User: The target is bacterial large ribosomal subunit protein uL24.

Target sequence: MKIKTGDKVRVITGKEKGKEGAVLQVFPQLERVVVEGINLSTRHLRARSKDAPGQKIRFPAPIHISNVSLISAKSGKSGRVGYKIIEKDGVRTKIRVLRSKGTSEDIE

Starting nanobody, numbered sequentially: EVQLVESGGGVVQPGGSLRLSCAASGFIFSEVAMYWYRQAAGIERELIASIDSDGPIYYVDSVKGRFTISRDNSENTMYLQMNSLRAEDTGLYYCASFVLSRRRGDPANFYWGQGTLVTVSS

Structure prediction before any mutation:
Amino acid sequence: MKIKTGDKVRVITGKEKGKEGAVLQVFPQLERVVVEGINLSTRHLRARSKDAPGQKIRFPAPIHISNVSLISAKSGKSGRVGYKIIEKDGVRTKIRVLRSKGTSEDIE
Amino acid sequence: EVQLVESGGGVVQPGGSLRLSCAASGFIFSEVAMYWYRQAAGIERELIASIDSDGPIYYVDSVKGRFTISRDNSENTMYLQMNSLRAEDTGLYYCASFVLSRRRGDPANFYWGQGTLVTVSS
Repeated sequence: MKIKTGDKVRVITGKEKGKEGAVLQVFPQLERVVVEGINLSTRHLRARSKDAPGQKIRFPAPIHISNVSLISAKSGKSGRVGYKIIEKDGVRTKIRVLRSKGTSEDIE
Repeated sequence: EVQLVESGGGVVQPGGSLRLSCAASGFIFSEVAMYWYRQAAGIERELIASIDSDGPIYYVDSVKGRFTISRDNSENTMYLQMNSLRAEDTGLYYCASFVLSRRRGDPANFYWGQGTLVTVSS
């Protein structure tokens, strides 16, 4: 998947446009990610006993990958994820690159 | 049915250590991210650490360097090693997971356990 857990992303659509956060979880088959602080949902837990009172909780719900862009930890730029092949110790490996306005930088 | 059961909480002095465990069942543990949340009295639960199914880890700044999250997929168990504990670490610690259901991306698929109490007191 183009986005990995630990990446920093920016929301690019909707009411949370412009917010940034770390990717906490990816769902490749659904093309969705969970991002810290983004798309927070509220649930009310029922009290279970006098020692476990009811509570309101907030948690980040998955959002579609098309709603975010990757932010390079190195440069701070955001853009599209692409790939290139590098050779290291005789082994060809595909690595991610960030493509932004005619530039490309390694993000791995 | 999804079950998450925390254990390992207790009373410890500042600077001490505890290891929490989260035993999971009712889903394919190796396919999902696991989270630790904590809740101090009078505030909402807050995320403190996460570990994805293939190992990538995230910590909030307040625990980074002191806490270590890990998982053992063969035992369906997640752990939190807590070192250098401080009074502000006192609270209920919950493990949680976003488990996929037949419904896409539904927040109703977020599960957590009953919590284990950690008290750091001098």

All structures and binding effects here come from computation rather than measurement.

In the first trial, do the binder edits Ala33 to Lys and Tyr35 to Arg affect binding?

Expert: They seem to: predicted binding weakens, so the starting design remains the reference, the best design so far. Both original CDR1 residues rest against the target's Gln25, with Tyr35 hydrogen-bonding to it. The variant has no reliable pose, and neither edit can be blamed alone.

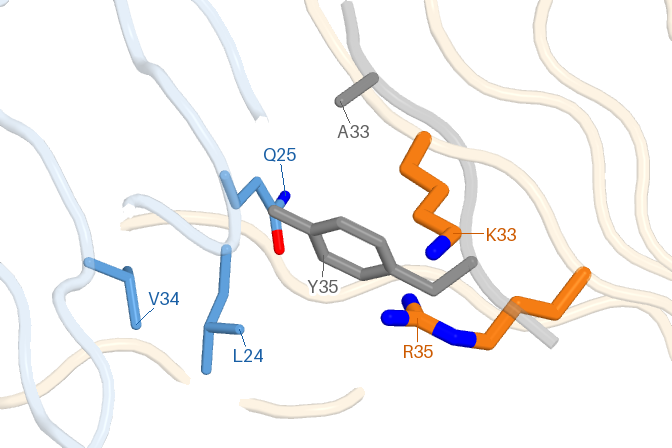
Ala33 to Lys and Tyr35 to Arg, with old side chains gray, new ones orange, and target Leu24, Gln25 and Val34 blue. Throughout, dashed lines are the polar contacts of just the one model drawn; a bond that most other predictions lack is treated as absent in the text.

User: Say whether Ser50 to Ile raises binding.

Expert: It doesn't; it lowers predicted binding. Ser50, in CDR2, only grazes the target's Leu24. Isoleucine may be too bulky there, though the variant's placement is uncertain.

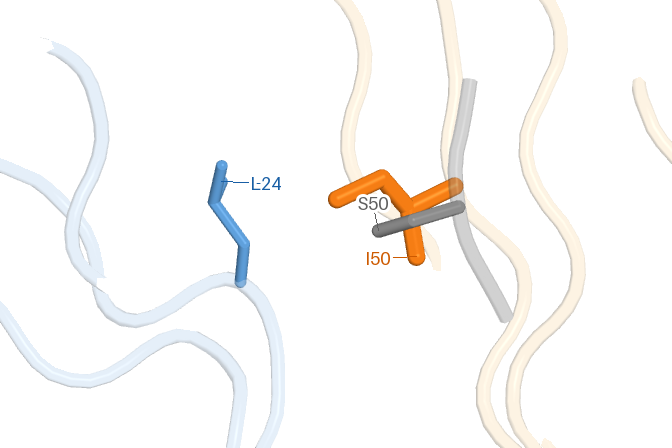
Ser50 to Ile beside target Leu24.

User: Do Tyr35 to Arg, Pro56 to Ala and Arg104 to Thr weaken binding?

Expert: No, predicted binding looks unaffected, and the reference stays. There, Tyr35 bonds to target Gln25, Pro56 in CDR2 leans on target Thr5, and Arg104 in CDR3 has no lasting contact. The variant's structure is too uncertain to explain this tolerance.

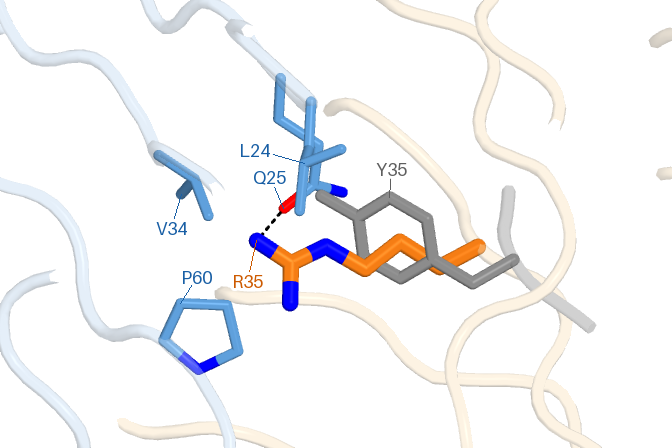
Tyr35 to Arg with target Leu24, Gln25, Val34 and Pro60.

User: Should Asp52 to Glu with Arg104 to Met be considered a downgrade from the reference?

Expert: No, essentially a lateral move in the predictions, and it isn't kept. In CDR2, Glu52 preserves aspartate's hydrogen bond to target Thr5 and contact with Gln25, and adds a bond to the target's Val26 backbone. Position 104 stays unengaged, while packing against target Glu36 passes from the binder's Tyr58 to its Leu47.

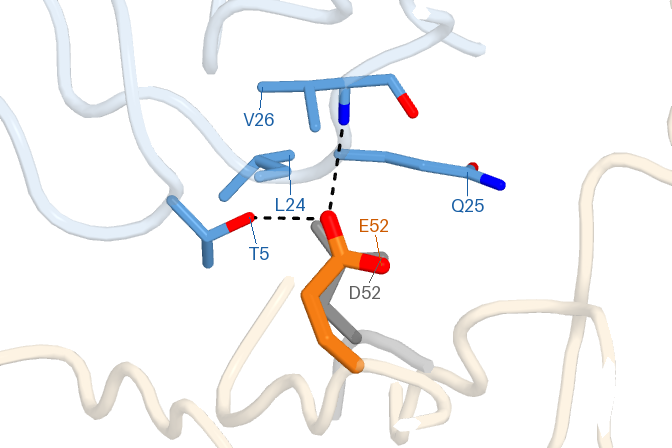
Asp52 to Glu with target Thr5, Leu24, Gln25 and Val26.

User: Do Ala33 to Asn, Tyr58 to Phe and Phe98 to Leu push affinity up or down?

Expert: Down, as modelled. In the reference, Ala33 meets target Gln25, Tyr58 in CDR2 hydrogen-bonds to target Glu36, and Phe98 in CDR3 sits on a hydrophobic target patch of Phe27, Phe59 and Pro62. Without a trustworthy pose for the variant, the cause stays open.

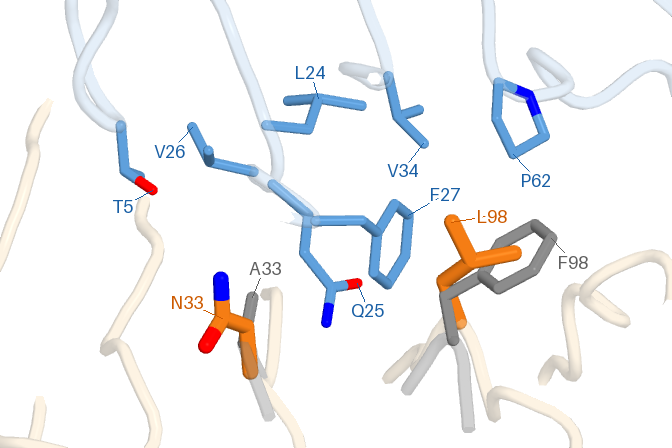
Phe98 to Leu and Ala33 to Asn, with target residues including Gln25, Phe27 and Pro62.

User: Tell me whether Pro56 to Ala with Phe98 to Tyr affects binding.

Expert: It doesn't appear to in the predictions, so the reference stands. Pro56 originally touches target Thr5, and Phe98 the hydrophobic patch. Tyrosine keeps an aromatic ring and might serve similarly, but the new contacts are unresolved.

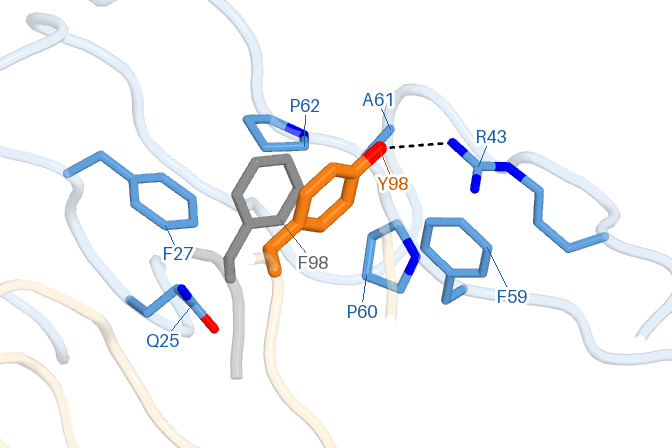
Phe98 to Tyr, with target residues including Phe27, Arg43, Phe59 and Pro62.

User: Say whether Tyr35 to Ile, Asp52 to Lys and Leu100 to Tyr raise binding.

Expert: They don't; computed binding drops. The edits replace the side chains that hydrogen-bond to target Gln25 and Thr5, along with a CDR3 leucine lying against target Phe27 and Leu30. No dependable pose emerges, and any of the three could be responsible.

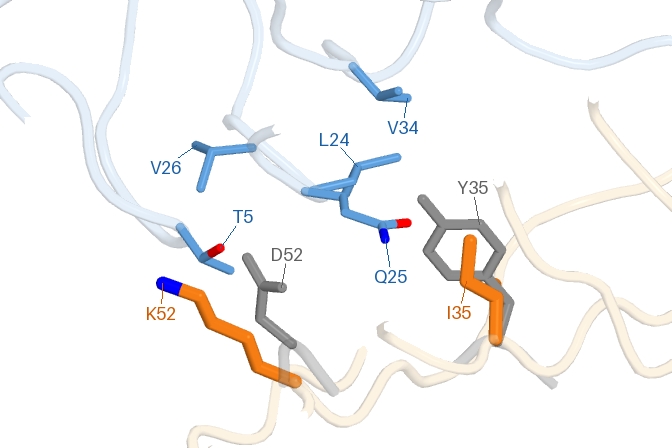
Asp52 to Lys and Tyr35 to Ile, with target residues including Thr5, Leu24 and Gln25.

User: Do Leu100 to Ile and Gly105 to Lys weaken binding?

Expert: No, modelled binding looks unchanged, and neither is kept. Ile100 still meets target Phe27 but loses Leu30, while position 105 in CDR3 has no stable partner either way. Binder Glu44 also leaves target Arg58, suggesting that these lost contacts are dispensable.

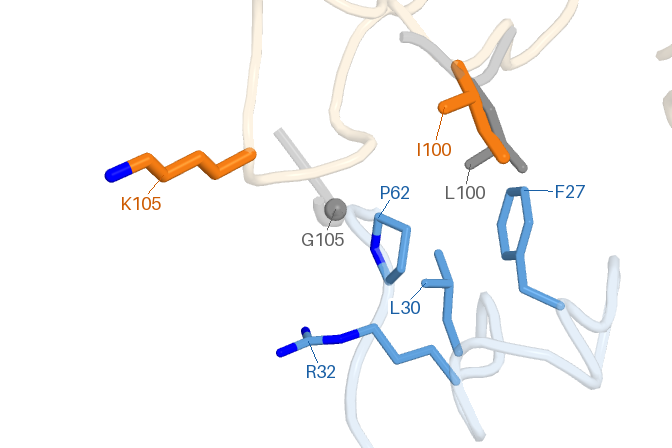
Leu100 to Ile and Gly105 to Lys with target Phe27, Leu30, Arg32 and Pro62.

User: Is Ala33 to Asp a downgrade from the reference?

Expert: Yes, a predicted downgrade. Alanine's methyl group lies against target Gln25. A larger, charged group may be hard to accommodate there, although the variant cannot be placed with confidence.

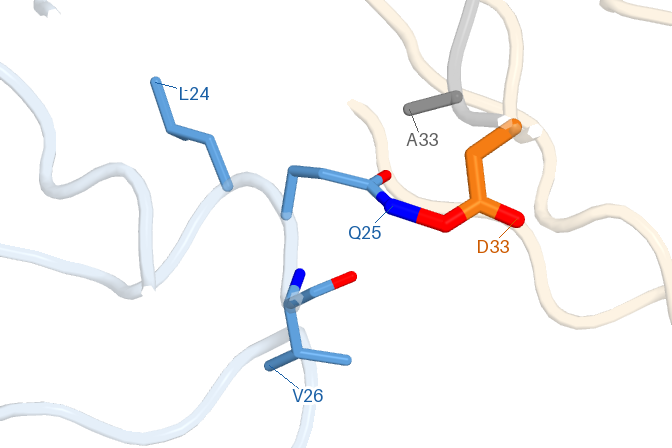
Ala33 to Asp with target Leu24, Gln25 and Val26.

User: Which way do Ala33 to Asn and Ala108 to Glu push affinity?

Expert: Down, by prediction. In the reference, Ala33 contacts target Gln25, and Ala108 in CDR3 just brushes target Arg43. The new arrangement is unclear and neither edit is isolated, but every variant enlarging position 33 has fared worse, which suggests limited room.

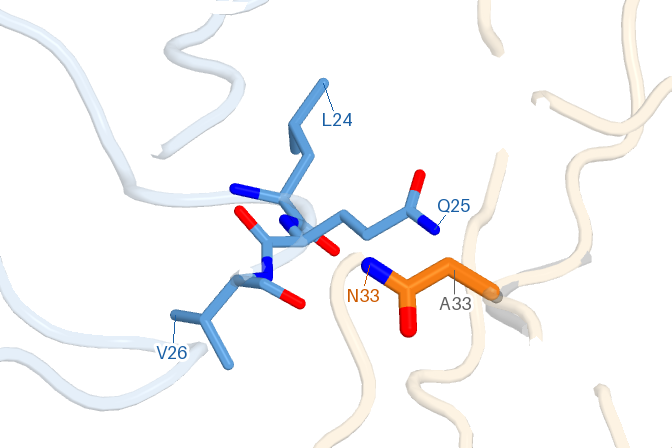
Ala33 to Asn, laid onto the reference pose, with target Leu24, Gln25 and Val26.

User: Tell me whether Phe98 to Leu alone affects binding.

Expert: It seems to: predicted binding improves, and this becomes the reference. Leucine keeps the same target partners, Phe27, Phe59 and Pro62, while binder Glu44 loses contact with target Arg58. A smaller, more flexible hydrophobic side chain may fit the patch more comfortably. The earlier loss involving Leu98 therefore probably came from its companion edits.

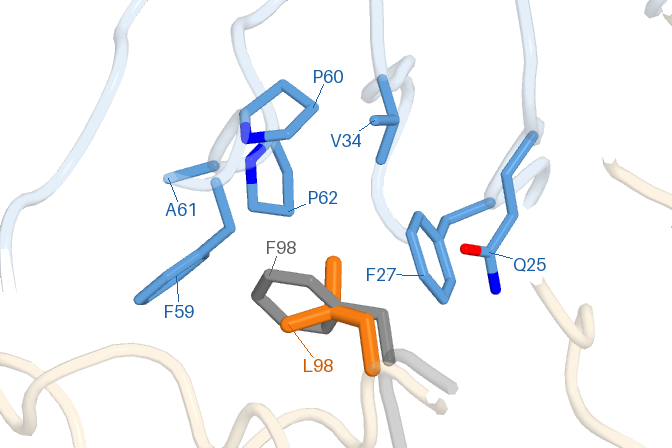
Phe98 to Leu, with target residues including Phe27, Phe59 and Pro62.

User: Say whether Asp52 to Ser with Asp106 to Gly raises binding.

Expert: It does in the predictions, and both join Leu98 in the reference. Ser52 still touches target Thr5 but gives up aspartate's Gln25 contact and hydrogen bonds to Thr5 and the Val26 backbone. Instead, binder Asp54 bonds to Thr5, and the Leu98 backbone to Gln25.

Elsewhere, binder Arg45 and Tyr58 lose their bonds to target Gln55 and Glu36, and binder Leu47 leaves target Leu24. Serine may let the interface resettle. Position 106 in CDR3 has no persistent contact, but glycine could alter that loop, so the credit can't be divided.

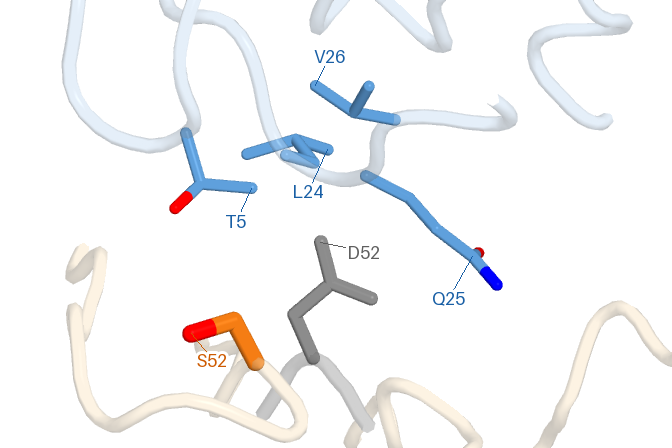
Asp52 to Ser with target Thr5, Leu24, Gln25 and Val26.

User: Does Ser50 to Asp weaken binding?

Expert: Yes, predicted binding falls sharply. Serine sits at the edge of the target's hydrophobic Leu24. The variant has no clear pose, but aspartate's extra size and poorly solvated charge could both be costly there.

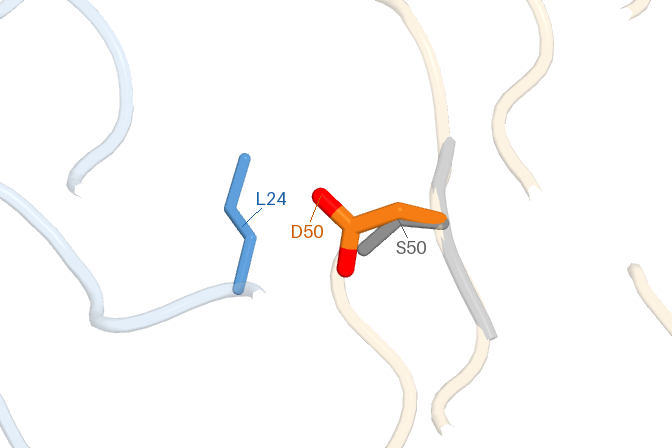
Ser50 to Asp, laid onto the reference pose, beside target Leu24.

User: Should Ser50 to Leu count as a downgrade?

Expert: Yes, a large predicted downgrade. Leucine might seem a natural partner for target Leu24, which serine hardly reaches, yet no convincing pose results. With isoleucine, aspartate and leucine all worse, the likeliest reading is that position 50 needs to stay small.

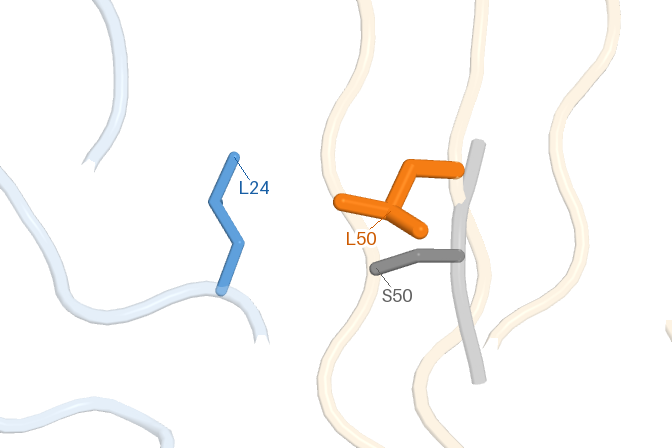
Ser50 to Leu beside target Leu24.

User: In your view, does Ser52 to Ile push affinity up or down?

Expert: Far down, as computed. Serine rests on target Thr5, while isoleucine's contacts are uncertain. Since aspartate and glutamate are both accommodated here, branching or lost polarity seems a likelier cause than size alone.

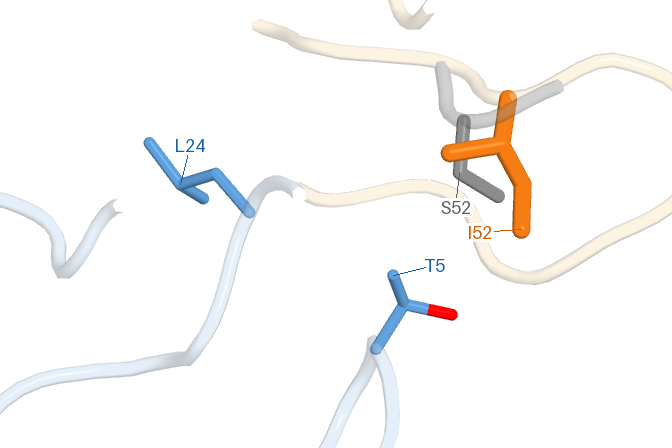
Ser52 to Ile, laid onto the reference pose, with target Thr5 and Leu24.

User: Tell me whether Ala108 to Leu affects binding.

Expert: It seems to: modelled binding improves, and Leu108 enters the reference. Alanine scarcely reaches target Phe27 and Pro62, whereas leucine settles against both, plausibly burying more of the hydrophobic patch. Binder Arg45 and Tyr58 regain their hydrogen bonds to target Gln55 and Glu36, and binder Phe110 picks up target Ile57.

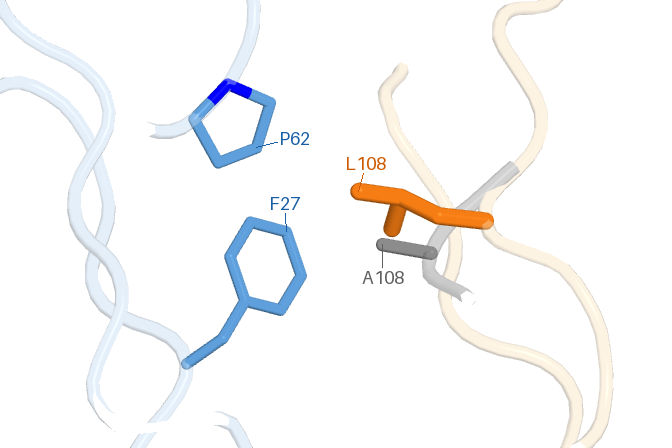
Ala108 to Leu with target Phe27 and Pro62.

User: Say whether Tyr58 to Phe with Leu108 to Pro raises binding.

Expert: It doesn't; predicted binding is flat, and the reference stays. Lacking the hydroxyl, Phe58 loses the hydrogen bond to target Glu36 and the contact with Ala22, but still lies against Leu24 and Glu36. Pro108 keeps target Phe27 and Pro62 and adds Leu30, while the backbone of binder Trp112 loses its bond to target Arg48. These changes may be minor or may cancel.

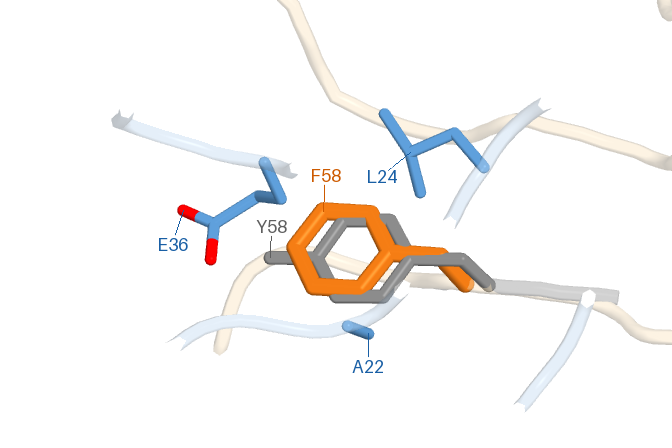
Tyr58 to Phe with target Ala22, Leu24 and Glu36.

User: Does Tyr35 to Asn with Leu108 to Pro weaken binding?

Expert: No, computed binding looks unaffected, and the pair isn't adopted. Asn35 gives up tyrosine's contact with target Leu24 and hydrogen bond to Gln25, while Pro108 again adds target Leu30. Binder Leu98 trades target Phe27 for Val34, binder Pro56 gains target Gly6, and hydrogen bonds to target Gln55 and Arg48 disappear. Tyr35 appears replaceable in this setting.

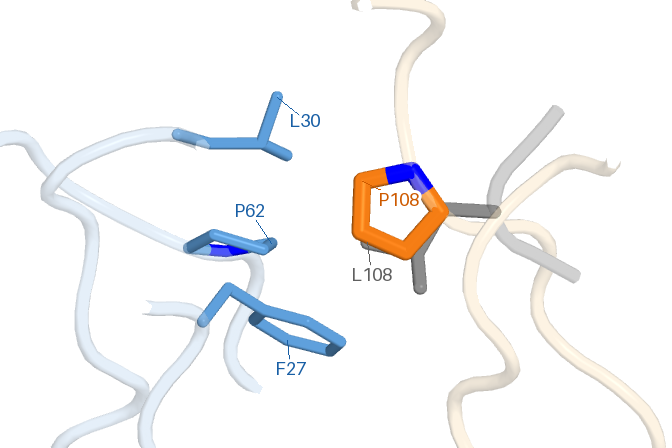
Leu108 to Pro with target Phe27, Leu30 and Pro62.

User: Is the combination of Tyr58 to Phe, Leu108 to Pro and Phe110 to Asp a downgrade?

Expert: No, a predicted upgrade, and all three are kept. In CDR3, Phe110 lies against target Ile57 and Phe59, whereas Asp110 forms a salt bridge with target Arg43. Binder Trp112 takes up Phe59, leaving target Leu45 and Arg48, and binder Glu44 gains a salt bridge with target Arg58.

Phe58 again loses its bond to target Glu36, and Pro108 adds target Leu30. That pair was neutral by itself, so the gain points to Asp110 in this background, probably through charge pairing.

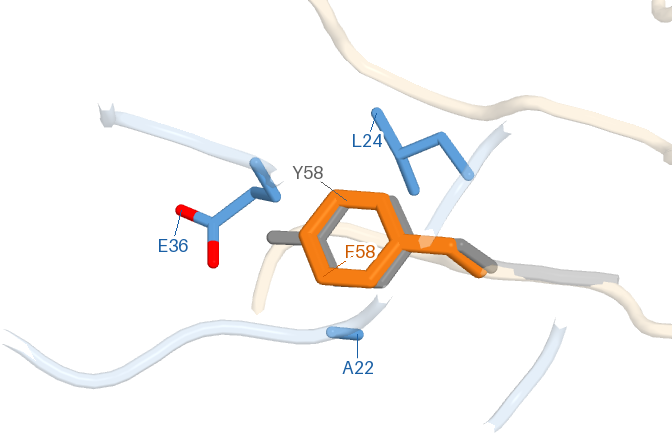
Tyr58 to Phe, shown with target Ala22, Leu24 and Glu36.

User: Which design is best overall, and what does this target want?

Expert: The best carries Asp52 to Ser, Tyr58 to Phe, Phe98 to Leu, Asp106 to Gly, Ala108 to Pro and Phe110 to Asp. It is predicted to bind far better than the start, with a confidently modelled interface.

Its sequence: EVQLVESGGGVVQPGGSLRLSCAASGFIFSEVAMYWYRQAAGIERELIASISSDGPIFYVDSVKGRFTISRDNSENTMYLQMNSLRAEDTGLYYCASLVLSRRRGGPPNDYWGQGTLVTVSS

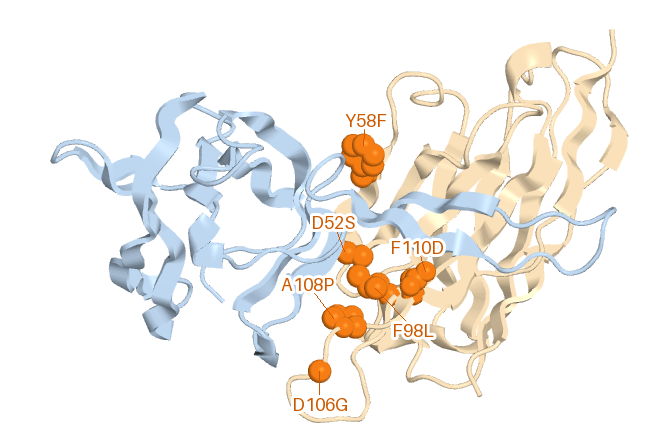
The final complex, with the target pale blue, the binder pale orange and side chains that differ from the start as orange spheres.

The predictions favor a hydrophobic CDR3 face over the target's Phe27, Leu30, Phe59 and Pro62: leucine rather than an aromatic ring at binder position 98, leucine or isoleucine at 100, and leucine or proline at 108. Beside it, they favor aspartate at 110 to pair with target Arg43. The framework contributes too, with Tyr37 and Trp112 on target Phe59, Arg45 on target Gln55 and Ile57, and Glu44 opposite target Arg58.

Near the target's Thr5, Leu24 and Gln25, they favor small binder residues, namely Ala33, Ser50 and Ser52 (the last introduced together with Gly106), with Asp54 bonding to Thr5. The hydrogen bonds of binder Tyr35 and Tyr58 appear optional. The edits to avoid, by these predictions, are larger or charged residues at 33, isoleucine at 52, and bulkier residues at 50, whether hydrophobic or acidic.